Antibody Fv mutations against a DUF1214 domain-containing protein

A tyrosine on a helix is the landmark of this site on the target, a DUF1214 domain-containing protein from Pseudomonadota. Beside it lie strands rich in aromatic side chains, and the binder, an antibody Fv, spans both surfaces. All structures and binding effects described here are computed, and only experiments could confirm them.

Target sequence: MTDDPATQYLMALADNNGNLLEAGKLYKLDVPAQMPVKQFWALTVYDRATNAFIYSDSNRTTLSSYDLDSMKKNADGSVTLYVGPKAPEGLASNWIPTEGRRPLPAMRLYGPTEALNNKTFKLPDFQLA

Starting Fv: VH: QVQLVQSGAEVKKPGSSVKVSCKASGYTIRSHMLHWVRQAPGQGLEWMGVINTRTGYTDYNQRFKGRVTITADESTSTAYMELSSLRSEDTAVYYCARDNPFLSGLAYWGQGTLVTVSS VL: DIVMTQTPLSLSVTPGQPASISCRSSRSIVDFDLGTLLHWYLQKPGQSPQLLIYKVSNRHIGVPDRFSGSGSGTDFTLKISRVEAEDVGVYYCSQSLEFPFTFGQGTKLEIK

Structure prediction before any mutation:
Amino acid sequence: MTDDPATQYLMALADNNGNLLEAGKLYKLDVPAQMPVKQFWALTVYDRATNAFIYSDSNRTTLSSYDLDSMKKNADGSVTLYVGPKAPEGLASNWIPTEGRRPLPAMRLYGPTEALNNKTFKLPDFQLA
Amino acid sequence: QVQLVQSGAEVKKPGSSVKVSCKASGYTIRSHMLHWVRQAPGQGLEWMGVINTRTGYTDYNQRFKGRVTITADESTSTAYMELSSLRSEDTAVYYCARDNPFLSGLAYWGQGTLVTVSS
Amino acid sequence: DIVMTQTPLSLSVTPGQPASISCRSSRSIVDFDLGTLLHWYLQKPGQSPQLLIYKVSNRHIGVPDRFSGSGSGTDFTLKISRVEAEDVGVYYCSQSLEFPFTFGQGTKLEIK
């Protein structure tokens, strides 16, 4: 019998060069159009120092596949999400504020598919924007 | 206004198939998952399966494995549930239902479709 | 599968009196970020189910405040502080932590 976990979390401590994610920097994440979820994905950004939500004027701690129709999309149907102290011009819809805190991002995958469980899918790393 | 309007009642013979439609309005069908739940006469609710209408991924209750197929047509904003190899115990009201985001329950339900399986 | 068990399966209540329905899950239905994924539905006679309470204690829009939900761990309760005639029907608890989503057996509420 195979147990499929209901949810998996992909935590990021470092960018694509292996450098720890820093306060005050703007990072981006390319989210493919085809995510390995039966239900939804959600990127939540915590304060790394406290593991708690980062409070901001927008109160946005999370962007998810439920927000896709309000986001700016890439031509291939993927989206680029931004994590940092300020939104890129015209991209507030794709941005999670860090308020100068060190980010601890978690990509949460609800209803993971076999591609995730057998590791044929890999989420791209965060990159400096 | 979110609405889910299902196809009409059907009478079927054992061994045949039924395909129930669920037309969505008041929201973009690809923005939420659609579930199918059935209720035999005098019985409780039984989850049959789900489609992620954006991606096409499906998941089915193993109780129905091989007999249920859920599809969606975004151009008509309509989801379908097909149940094959019908038996008399498949007589039930079949509901489509739309989730609330973040697994917060099934907030919108179709009116139900009675499928009667009899010889 | 997560089994949801309701008690009682039937109750008859004098109008204006309180009612209480229990639901137990066979294991934890908690998600770290989303909370406890326990929901309550009412199916009035001849109608589709309707969402009453989501995530233990949150009333769905339009649900009167005489309905309240509580519980933790695997034990949950729906309370109606003062039952009215429009409250008759069958109440179901449900979990949405994992597929298949599962429902309790239902509790039929009648007015006596």
């Amino acid at each position: 019998m195979t147990d499929d976990p209901a949810t998996q979390y992909l935590m990021a401590l470092a960018d694509n060069n292996g450098n720890l994610l820093e306060a005050g920097k703007l990072y981006k994440l390319d989210v493919p159009a085809q995510m390995p979820v039966k239900q939804f994905w959600a990127l939540t950004v915590y304060d790394r120092a406290t593991n708690a939500f980062i409070y901001s004027d927008s109160n946005r701690t999370t962007l998810s596949s439920y927000d896709l129709d309000s986001m700016k999309k890439n031509a291939d149907g993927s989206v680029t999400l931004y994590v940092g102290p300020k939104a890129p011009e015209g991209l507030a819809s794709n941005w999670i504020p860090t308020e100068g805190r060190r980010p601890l991002p978690a990509m949460r995958l609800y209803g993971p598919t076999e591609a995730l469980n057998n590791k044929t899918f890999k989420l791209p790393d965060f990159q400096l924007a | 206004q979110v609405q889910l309007v299902q196809s009409g009642a059907e009478v079927k013979k054992p061994g045949s198939s039924v395909k129930v439609s669920c037309k969505a309005s008041g929201y973009t069908i690809r923005s939420h998952m659609l579930h199918w739940v059935r209720q035999a006469p005098g019985q409780g609710l039984e989850w049959m399966g789900v489609i992620n209408t954006r991606t096409g991924y499906t998941d089915y209750n193993q109780r129905f494995k091989g007999r249920v197929t859920i599809t969606a047509d975004e151009s008509t904003s309509t989801a379908y549930m097909e149940l094959s190899s019908l038996r008399s115990e498949d007589t039930a009201v079949y509901y489509c239902a739309r989730d609330n985001p973040f697994l917060s329950g099934l907030a919108y339900w179709g009116q139900g479709t009675l499928v009667t399986v009899s010889s | 599968d997560i089994v949801m068990t309701q008690t009682p399966l039937s109750l008859s209540v004098t109008p204006g009196q309180p009612a209480s329905i229990s639901c137990r899950s066979s294991r934890s239905i908690v998600d770290f970020d989303l909370g406890t994924l326990l929901h309550w539905y009412l199916q009035k006679p001849g109608q589709s189910p309707q969402l009453l309470i989501y995530k233990v204690s949150n009333r769905h829009i339009g649900v009167p405040d005489r309905f309240s939900g509580s519980g933790s761990g695997t034990d949950f309760t729906l309370k109606i502080s003062r039952v009215e005639a429009e409250d008759v029907g069958v109440y179901y608890c449900s979990q949405s932590l994992e597929f298949p989503f599962t429902f309790g057996q239902g509790t039929k509420l009648e007015i006596k």

Numbering runs sequentially along each chain and follows no antibody scheme. Binder residues are marked heavy-chain or light-chain. At the start, CDR-H3 meets the landmark tyrosine, target Y66, along with target F40 and Y110. CDR-H2 lies against target K38 and Q39, while heavy-chain R30 and R54 form salt bridges with target D69. CDR-L1 covers target Y9, Y46, R108 and Y110. Each candidate is built on and compared with the reference, the best design so far, which is initially the starting Fv.

The first candidate is heavy-chain D99->V, replacing a CDR-H3 aspartate that hydrogen-bonds to target Y66. It ranks far worse, and the Fv cannot be placed reliably on the target. Valine has no side-chain oxygen to accept a hydrogen bond, and its branched shape may also disturb the base of the loop.

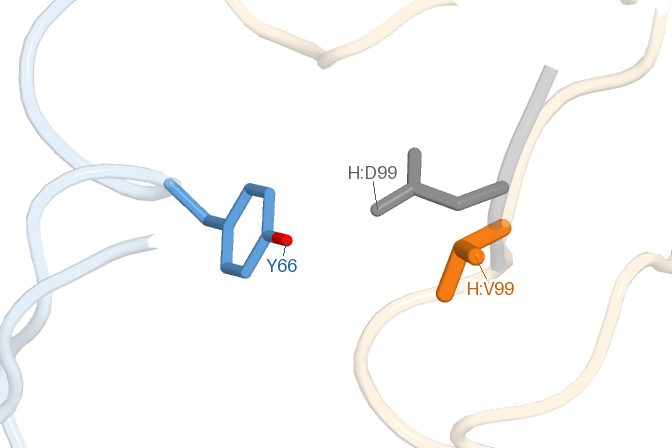
Heavy-chain D99->V beside target Y66, with the old side chain in gray, the new one in orange and target residues in blue. Throughout, dashed lines are the polar contacts of just the one model drawn; only those that persist from model to model count as bonds in the text.

Light-chain L34->W enlarges a CDR-L1 leucine that rests against target Y110. The predicted effect is negative. No dependable bound structure emerges, but a reasonable inference is that the space beside Y110 suits the shape of leucine and accommodates a rigid indole poorly.

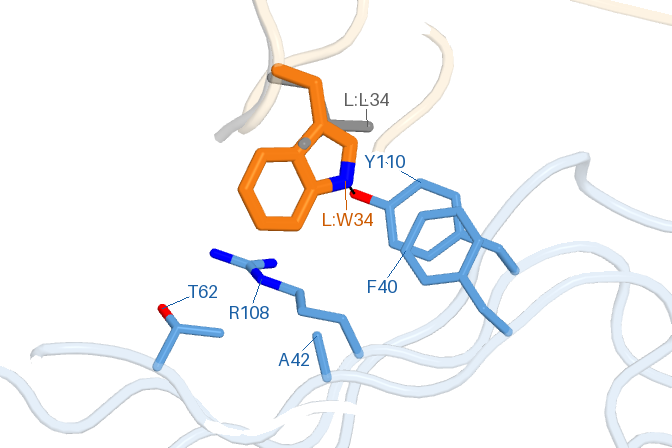
Light-chain L34->W with target F40, A42, T62, R108 and Y110.

Heavy-chain N52->S / light-chain L97->S introduces serine in both chains. The asparagine hydrogen-bonds to the backbone of target K38 and Q39, and the leucine only grazes target A6. Together the mutations are expected to hurt, and the binding geometry becomes uncertain. Serine may be too short to reach the target backbone, though the light-chain mutation could also contribute.

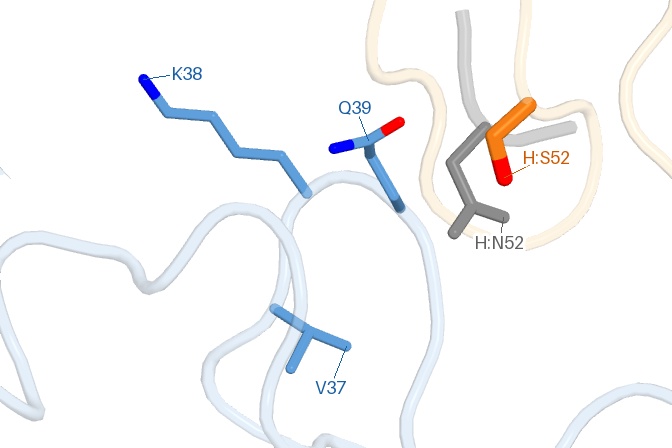
Heavy-chain N52->S near target V37, K38 and Q39.

Next comes heavy-chain F102->W / light-chain D31->S. The phenylalanine lies against target F40, S64 and Y66, while the aspartate both touches and hydrogen-bonds to target Y110. This candidate ranks worse and has no trustworthy placement. Shortening the aspartate could cost its bond to Y110, but this pair alone cannot separate that from the effect of the larger ring.

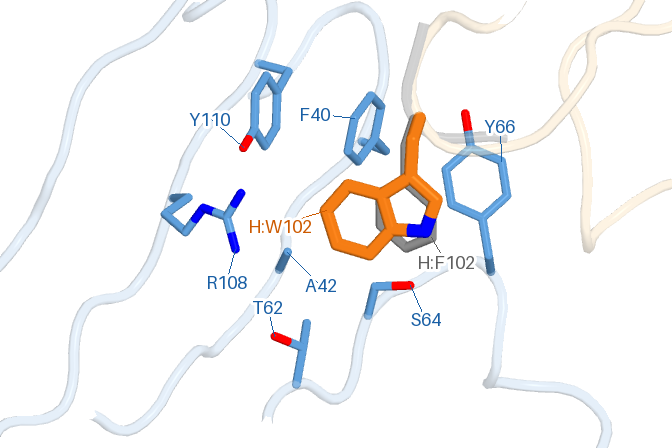
Heavy-chain F102->W among target F40, A42, S64, Y66 and Y110.

In heavy-chain L103->Q, an amide replaces the CDR-H3 leucine that nestles against target F40 and Y110. The predicted effect is strongly negative, with no settled binding mode. These aromatic rings probably favor a well-fitted hydrocarbon, whereas glutamine would have to shed water without an obvious hydrogen-bond partner in return.

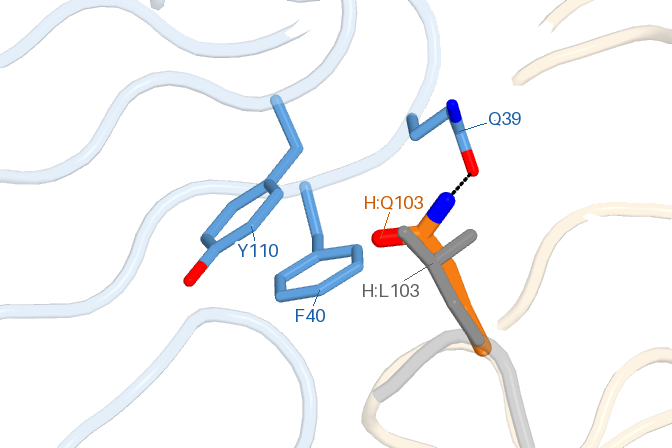
Heavy-chain L103->Q facing target Q39, F40 and Y110.

Heavy-chain T58->Y / light-chain F32->L alters positions at the margins. The threonine brushes target K38, and the phenylalanine lightly touches target Y9 and Y46. The pair is expected to hurt, and the modelled complex is unreliable. Such faint original contacts do not explain the loss, and neither mutation can be singled out.

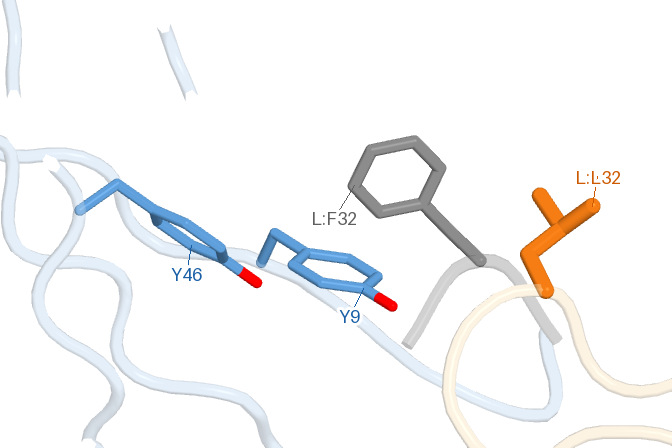
Light-chain F32->L beside target Y9 and Y46.

Heavy-chain D99->L / light-chain F99->I changes the aspartate bonded to target Y66 and a CDR-L3 phenylalanine lying against target Q39. It ranks far worse, without a credible bound arrangement. Like valine, leucine removes the heavy-chain carboxylate, which may be enough to account for the result. The cost of losing the light-chain ring is not isolated.

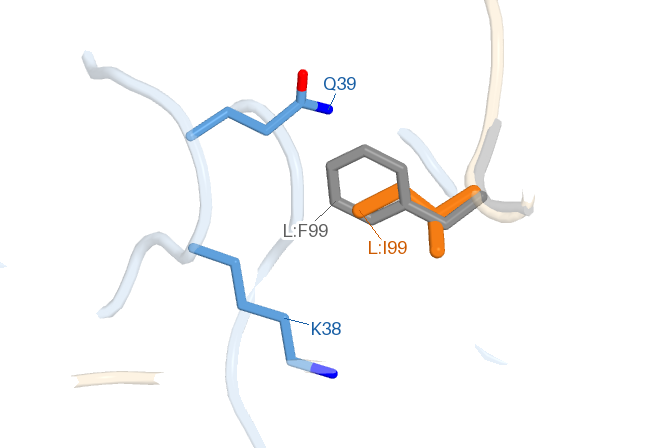
Light-chain F99->I near target K38 and Q39, with the variant laid onto the earlier design's pose.

With heavy-chain P101->N / light-chain L34->F, the residues replaced are a proline against target Y66 and the leucine against target Y110. The mutations are expected to hurt badly, and the position of the Fv is left unresolved. Phenylalanine may fit poorly where tryptophan did, and asparagine may offer Y66 less surface to pack against. Their shares of the loss are unknown.

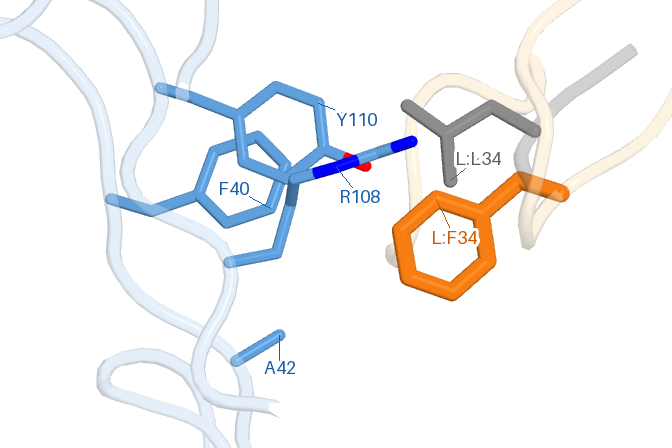
Light-chain L34->F with target F40, A42, R108 and Y110.

Heavy-chain D59->E / light-chain L34->V makes conservative changes to an aspartate that touches and forms a salt bridge with target K38, and to the leucine on target Y110. The predicted effect is negative, and the model gives no firm contacts to inspect. Glutamate keeps the charge but moves it outward, while valine shortens the hydrophobic reach, so either could upset a close fit.

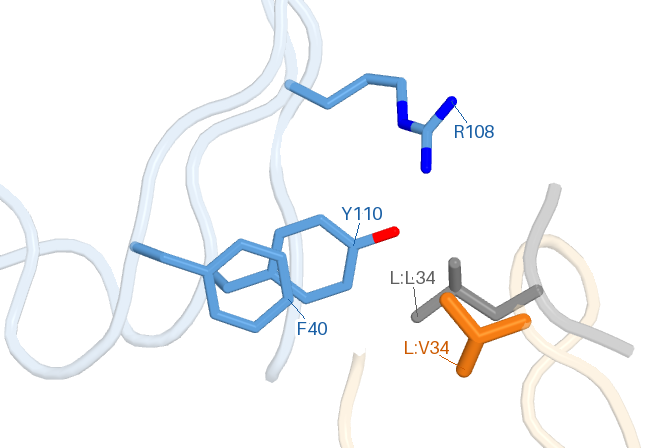
Light-chain L34->V near target F40, R108 and Y110.

Heavy-chain N52->Q lengthens the amide that bonds to the backbone of target K38 and Q39. It ranks about level with the reference and is not carried forward. Glutamine keeps the hydrogen bond to Q39 but loses the one to K38, and heavy-chain T28 gains a contact with target D69. An amide of either length appears able to serve here.

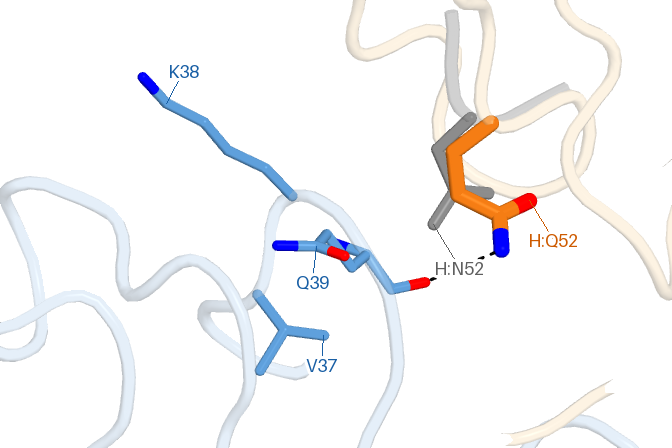
Heavy-chain N52->Q alongside target V37, K38 and Q39.

Light-chain L34->V is then tried alone, trimming the side chain that rests on target Y110. It ranks worse, again with an uncertain complex. Valine is thus unfavorable without heavy-chain D59->E, whose own effect remains open. Since both larger and smaller replacements fare poorly, the position seems to need the particular length and shape of leucine.

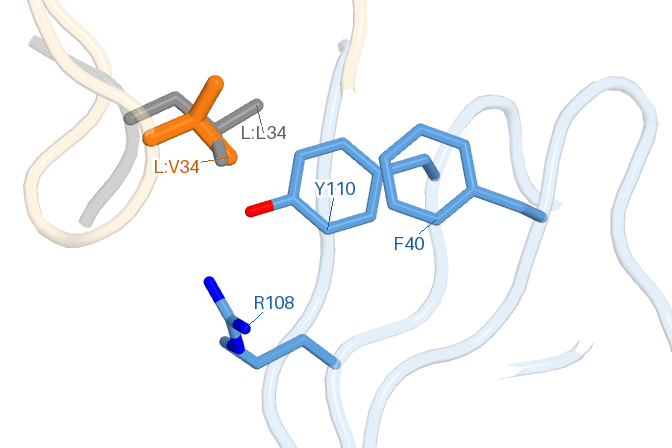
The single mutation light-chain L34->V with target F40, R108 and Y110.

Heavy-chain N52->L puts a nonpolar side chain of similar size in place of the amide bonded to the target backbone at K38 and Q39. The predicted effect is large and negative, and no convincing bound structure is found. Set beside the neutral result for glutamine, this suggests that hydrogen bonding matters more than exact size. Leucine would cover polar backbone groups without satisfying them.

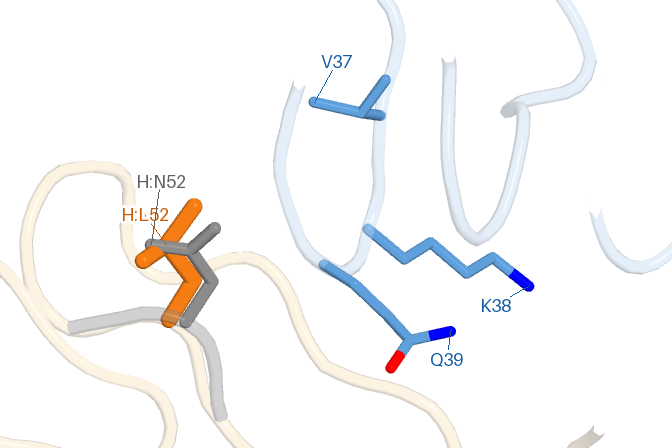
Heavy-chain N52->L near target V37, K38 and Q39, with the variant laid onto the earlier design's pose.

Heavy-chain Y57->H / P101->R replaces a CDR-H2 tyrosine lying against target K38 and T113, and the proline on target Y66. The pair is expected to help and becomes the reference. Histidine stays against K38, gives up T113 and adds a hydrogen bond to the backbone of target V37. Arginine keeps the packing on Y66 and hydrogen-bonds to its backbone. Each mutation adds a polar link while retaining packing, a plausible source of the gain, but neither is tested alone.

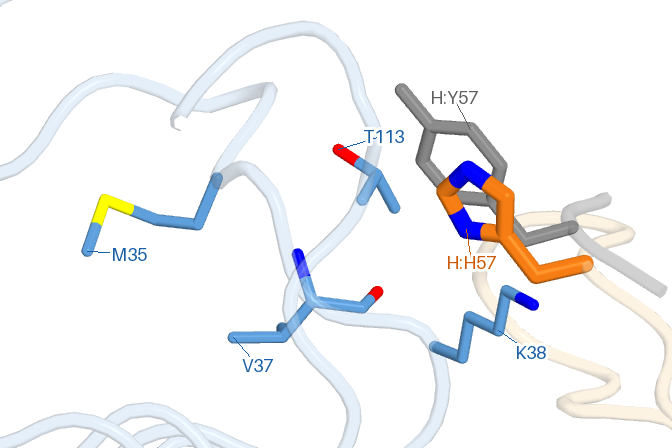
Heavy-chain Y57->H with target M35, V37, K38 and T113.

On this reference, heavy-chain R54->K / L103->P changes an arginine that touches target L68 and pairs with target D69, along with the leucine on target F40 and Y110. It ranks far worse, leaving no reliable picture of the interface. Proline would shrink the hydrophobic contact and constrain the CDR-H3 backbone. Lysine keeps the positive charge but may pair differently with D69, so both could contribute.

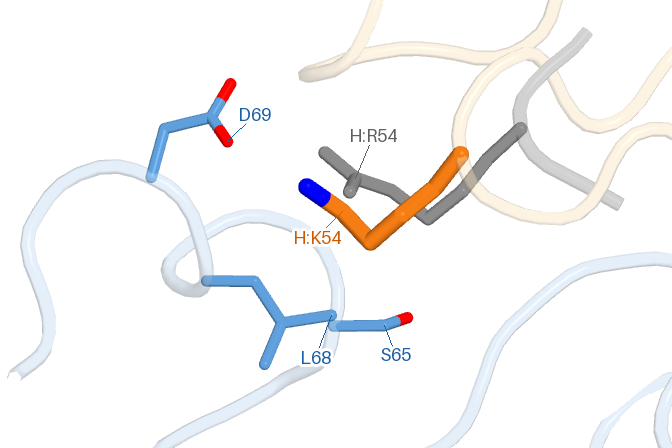
Heavy-chain R54->K near target S65, L68 and D69.

Heavy-chain L103->I / light-chain F32->L swaps the leucine on target F40 and Y110 for its isomer, and shrinks the phenylalanine that skims target Y9 and Y46. The predicted effect is negative. Isoleucine still meets both rings, but the new light-chain leucine only grazes Y9, and heavy-chain D99 loses its hydrogen bond to target Y66. Branching nearer the backbone may shift CDR-H3. However, light-chain F32->L also appears in an earlier unfavorable pair and could be responsible.

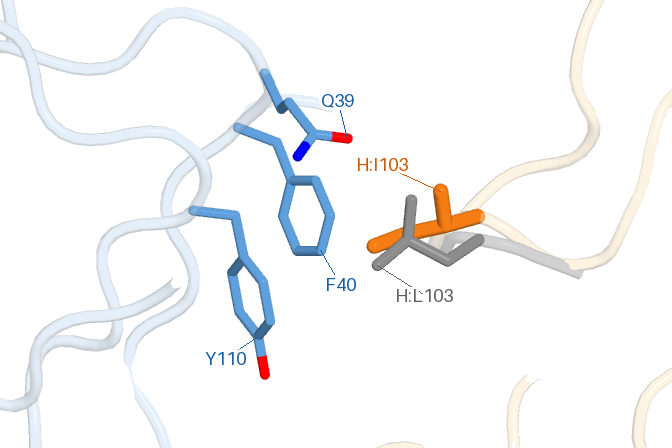
Heavy-chain L103->I against target Q39, F40 and Y110.

Heavy-chain I29->F / light-chain F99->W enlarges a CDR-H1 isoleucine with no lasting target contact and the phenylalanine on target Q39. This candidate ranks better, and both mutations are carried forward. Tryptophan lies against target K38 as well as Q39, while the new heavy-chain phenylalanine still makes no stable contact. The broader ring offers the more direct explanation, although an indirect effect through the shape of CDR-H1 cannot be excluded.

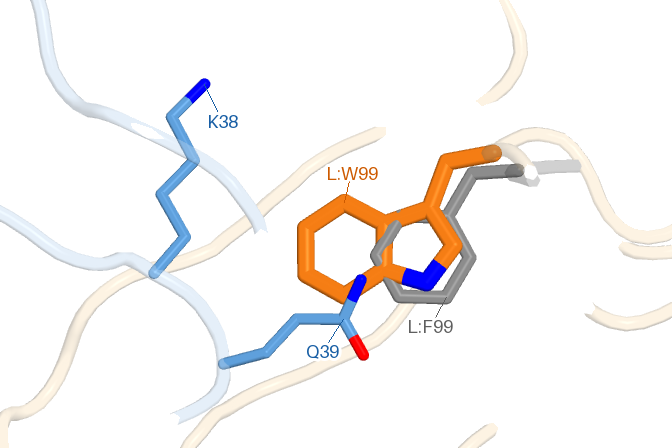
Light-chain F99->W beside target K38 and Q39.

Heavy-chain F102->W is now made alone. In the current reference, the phenylalanine packs against target F40, S64 and Y66, and its backbone hydrogen-bonds to Y66. The predicted effect is positive, and the mutation is kept. Tryptophan preserves these contacts and extends to target A42, apparently filling room beside that small side chain. This casts suspicion on light-chain D31->S in the earlier pairing, though the reference has also changed since then.

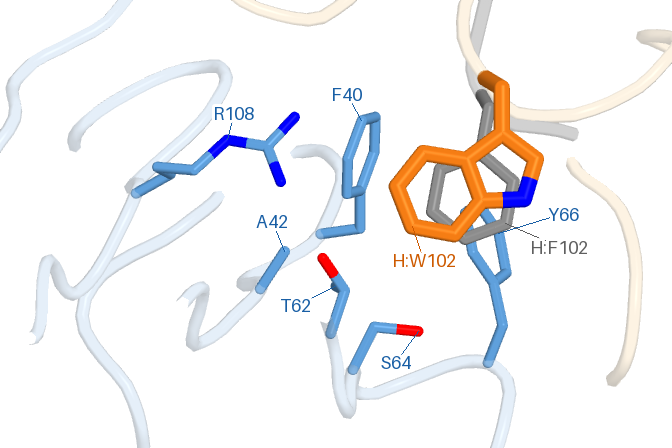
Heavy-chain F102->W surrounded by target F40, A42, T62, S64, Y66 and R108.

The best design overall carries heavy-chain I29->F / Y57->H / P101->R / F102->W and light-chain F99->W. It ranks far better than the starting Fv, and its interface is predicted with confidence.

Final Fv: VH: QVQLVQSGAEVKKPGSSVKVSCKASGYTFRSHMLHWVRQAPGQGLEWMGVINTRTGHTDYNQRFKGRVTITADESTSTAYMELSSLRSEDTAVYYCARDNRWLSGLAYWGQGTLVTVSS VL: DIVMTQTPLSLSVTPGQPASISCRSSRSIVDFDLGTLLHWYLQKPGQSPQLLIYKVSNRHIGVPDRFSGSGSGTDFTLKISRVEAEDVGVYYCSQSLEWPFTFGQGTKLEIK

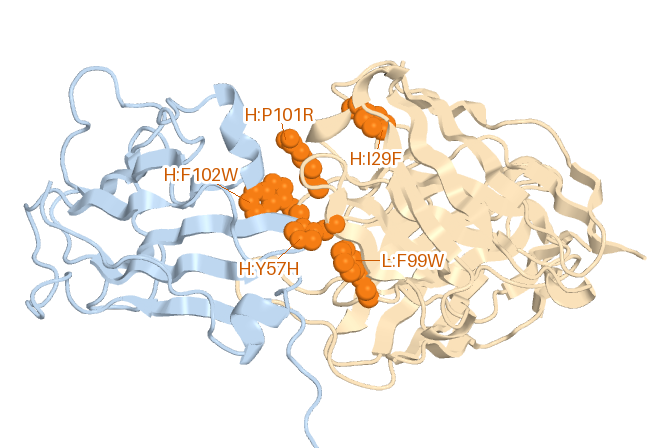
The final complex, with the target in pale blue, the binder in pale orange and side chains that differ from the start as orange spheres.

The predictions favor a closely fitted hydrophobic center. Heavy-chain W102 fills the space bounded by target F40, A42, S64 and Y66. Leucine is preferred at heavy-chain 103, against target F40 and Y110, and at light-chain 34, against Y110. Heavy-chain R101 packs on target Y66, although its hydrogen bond to that residue's backbone does not persist in the final model. Aspartate remains the favored choice at heavy-chain 99, even though its original bond to Y66 is also absent there.

Around this center, the models favor polar groups that match the target's backbone and charges. Target V37 to Q39 suits an amide at heavy-chain 52, histidine at heavy-chain 57 and a broad aromatic ring at light-chain 99, the last two supported only as parts of pairs. The modelled salt bridges join heavy-chain D59 to target K38, heavy-chain R54 to target D69 and light-chain D33 to target R108. Light-chain D33, never mutated, also hydrogen-bonds to target Y9 and Y46, where light-chain F32 now packs, and light-chain D31 bonds to target Y110.

The predictions argue most clearly against nonpolar replacements at heavy-chain 52 and 99, a polar side chain at heavy-chain 103, and enlarging or shortening light-chain L34. They favor added bulk where the target leaves room for it and the existing contacts survive.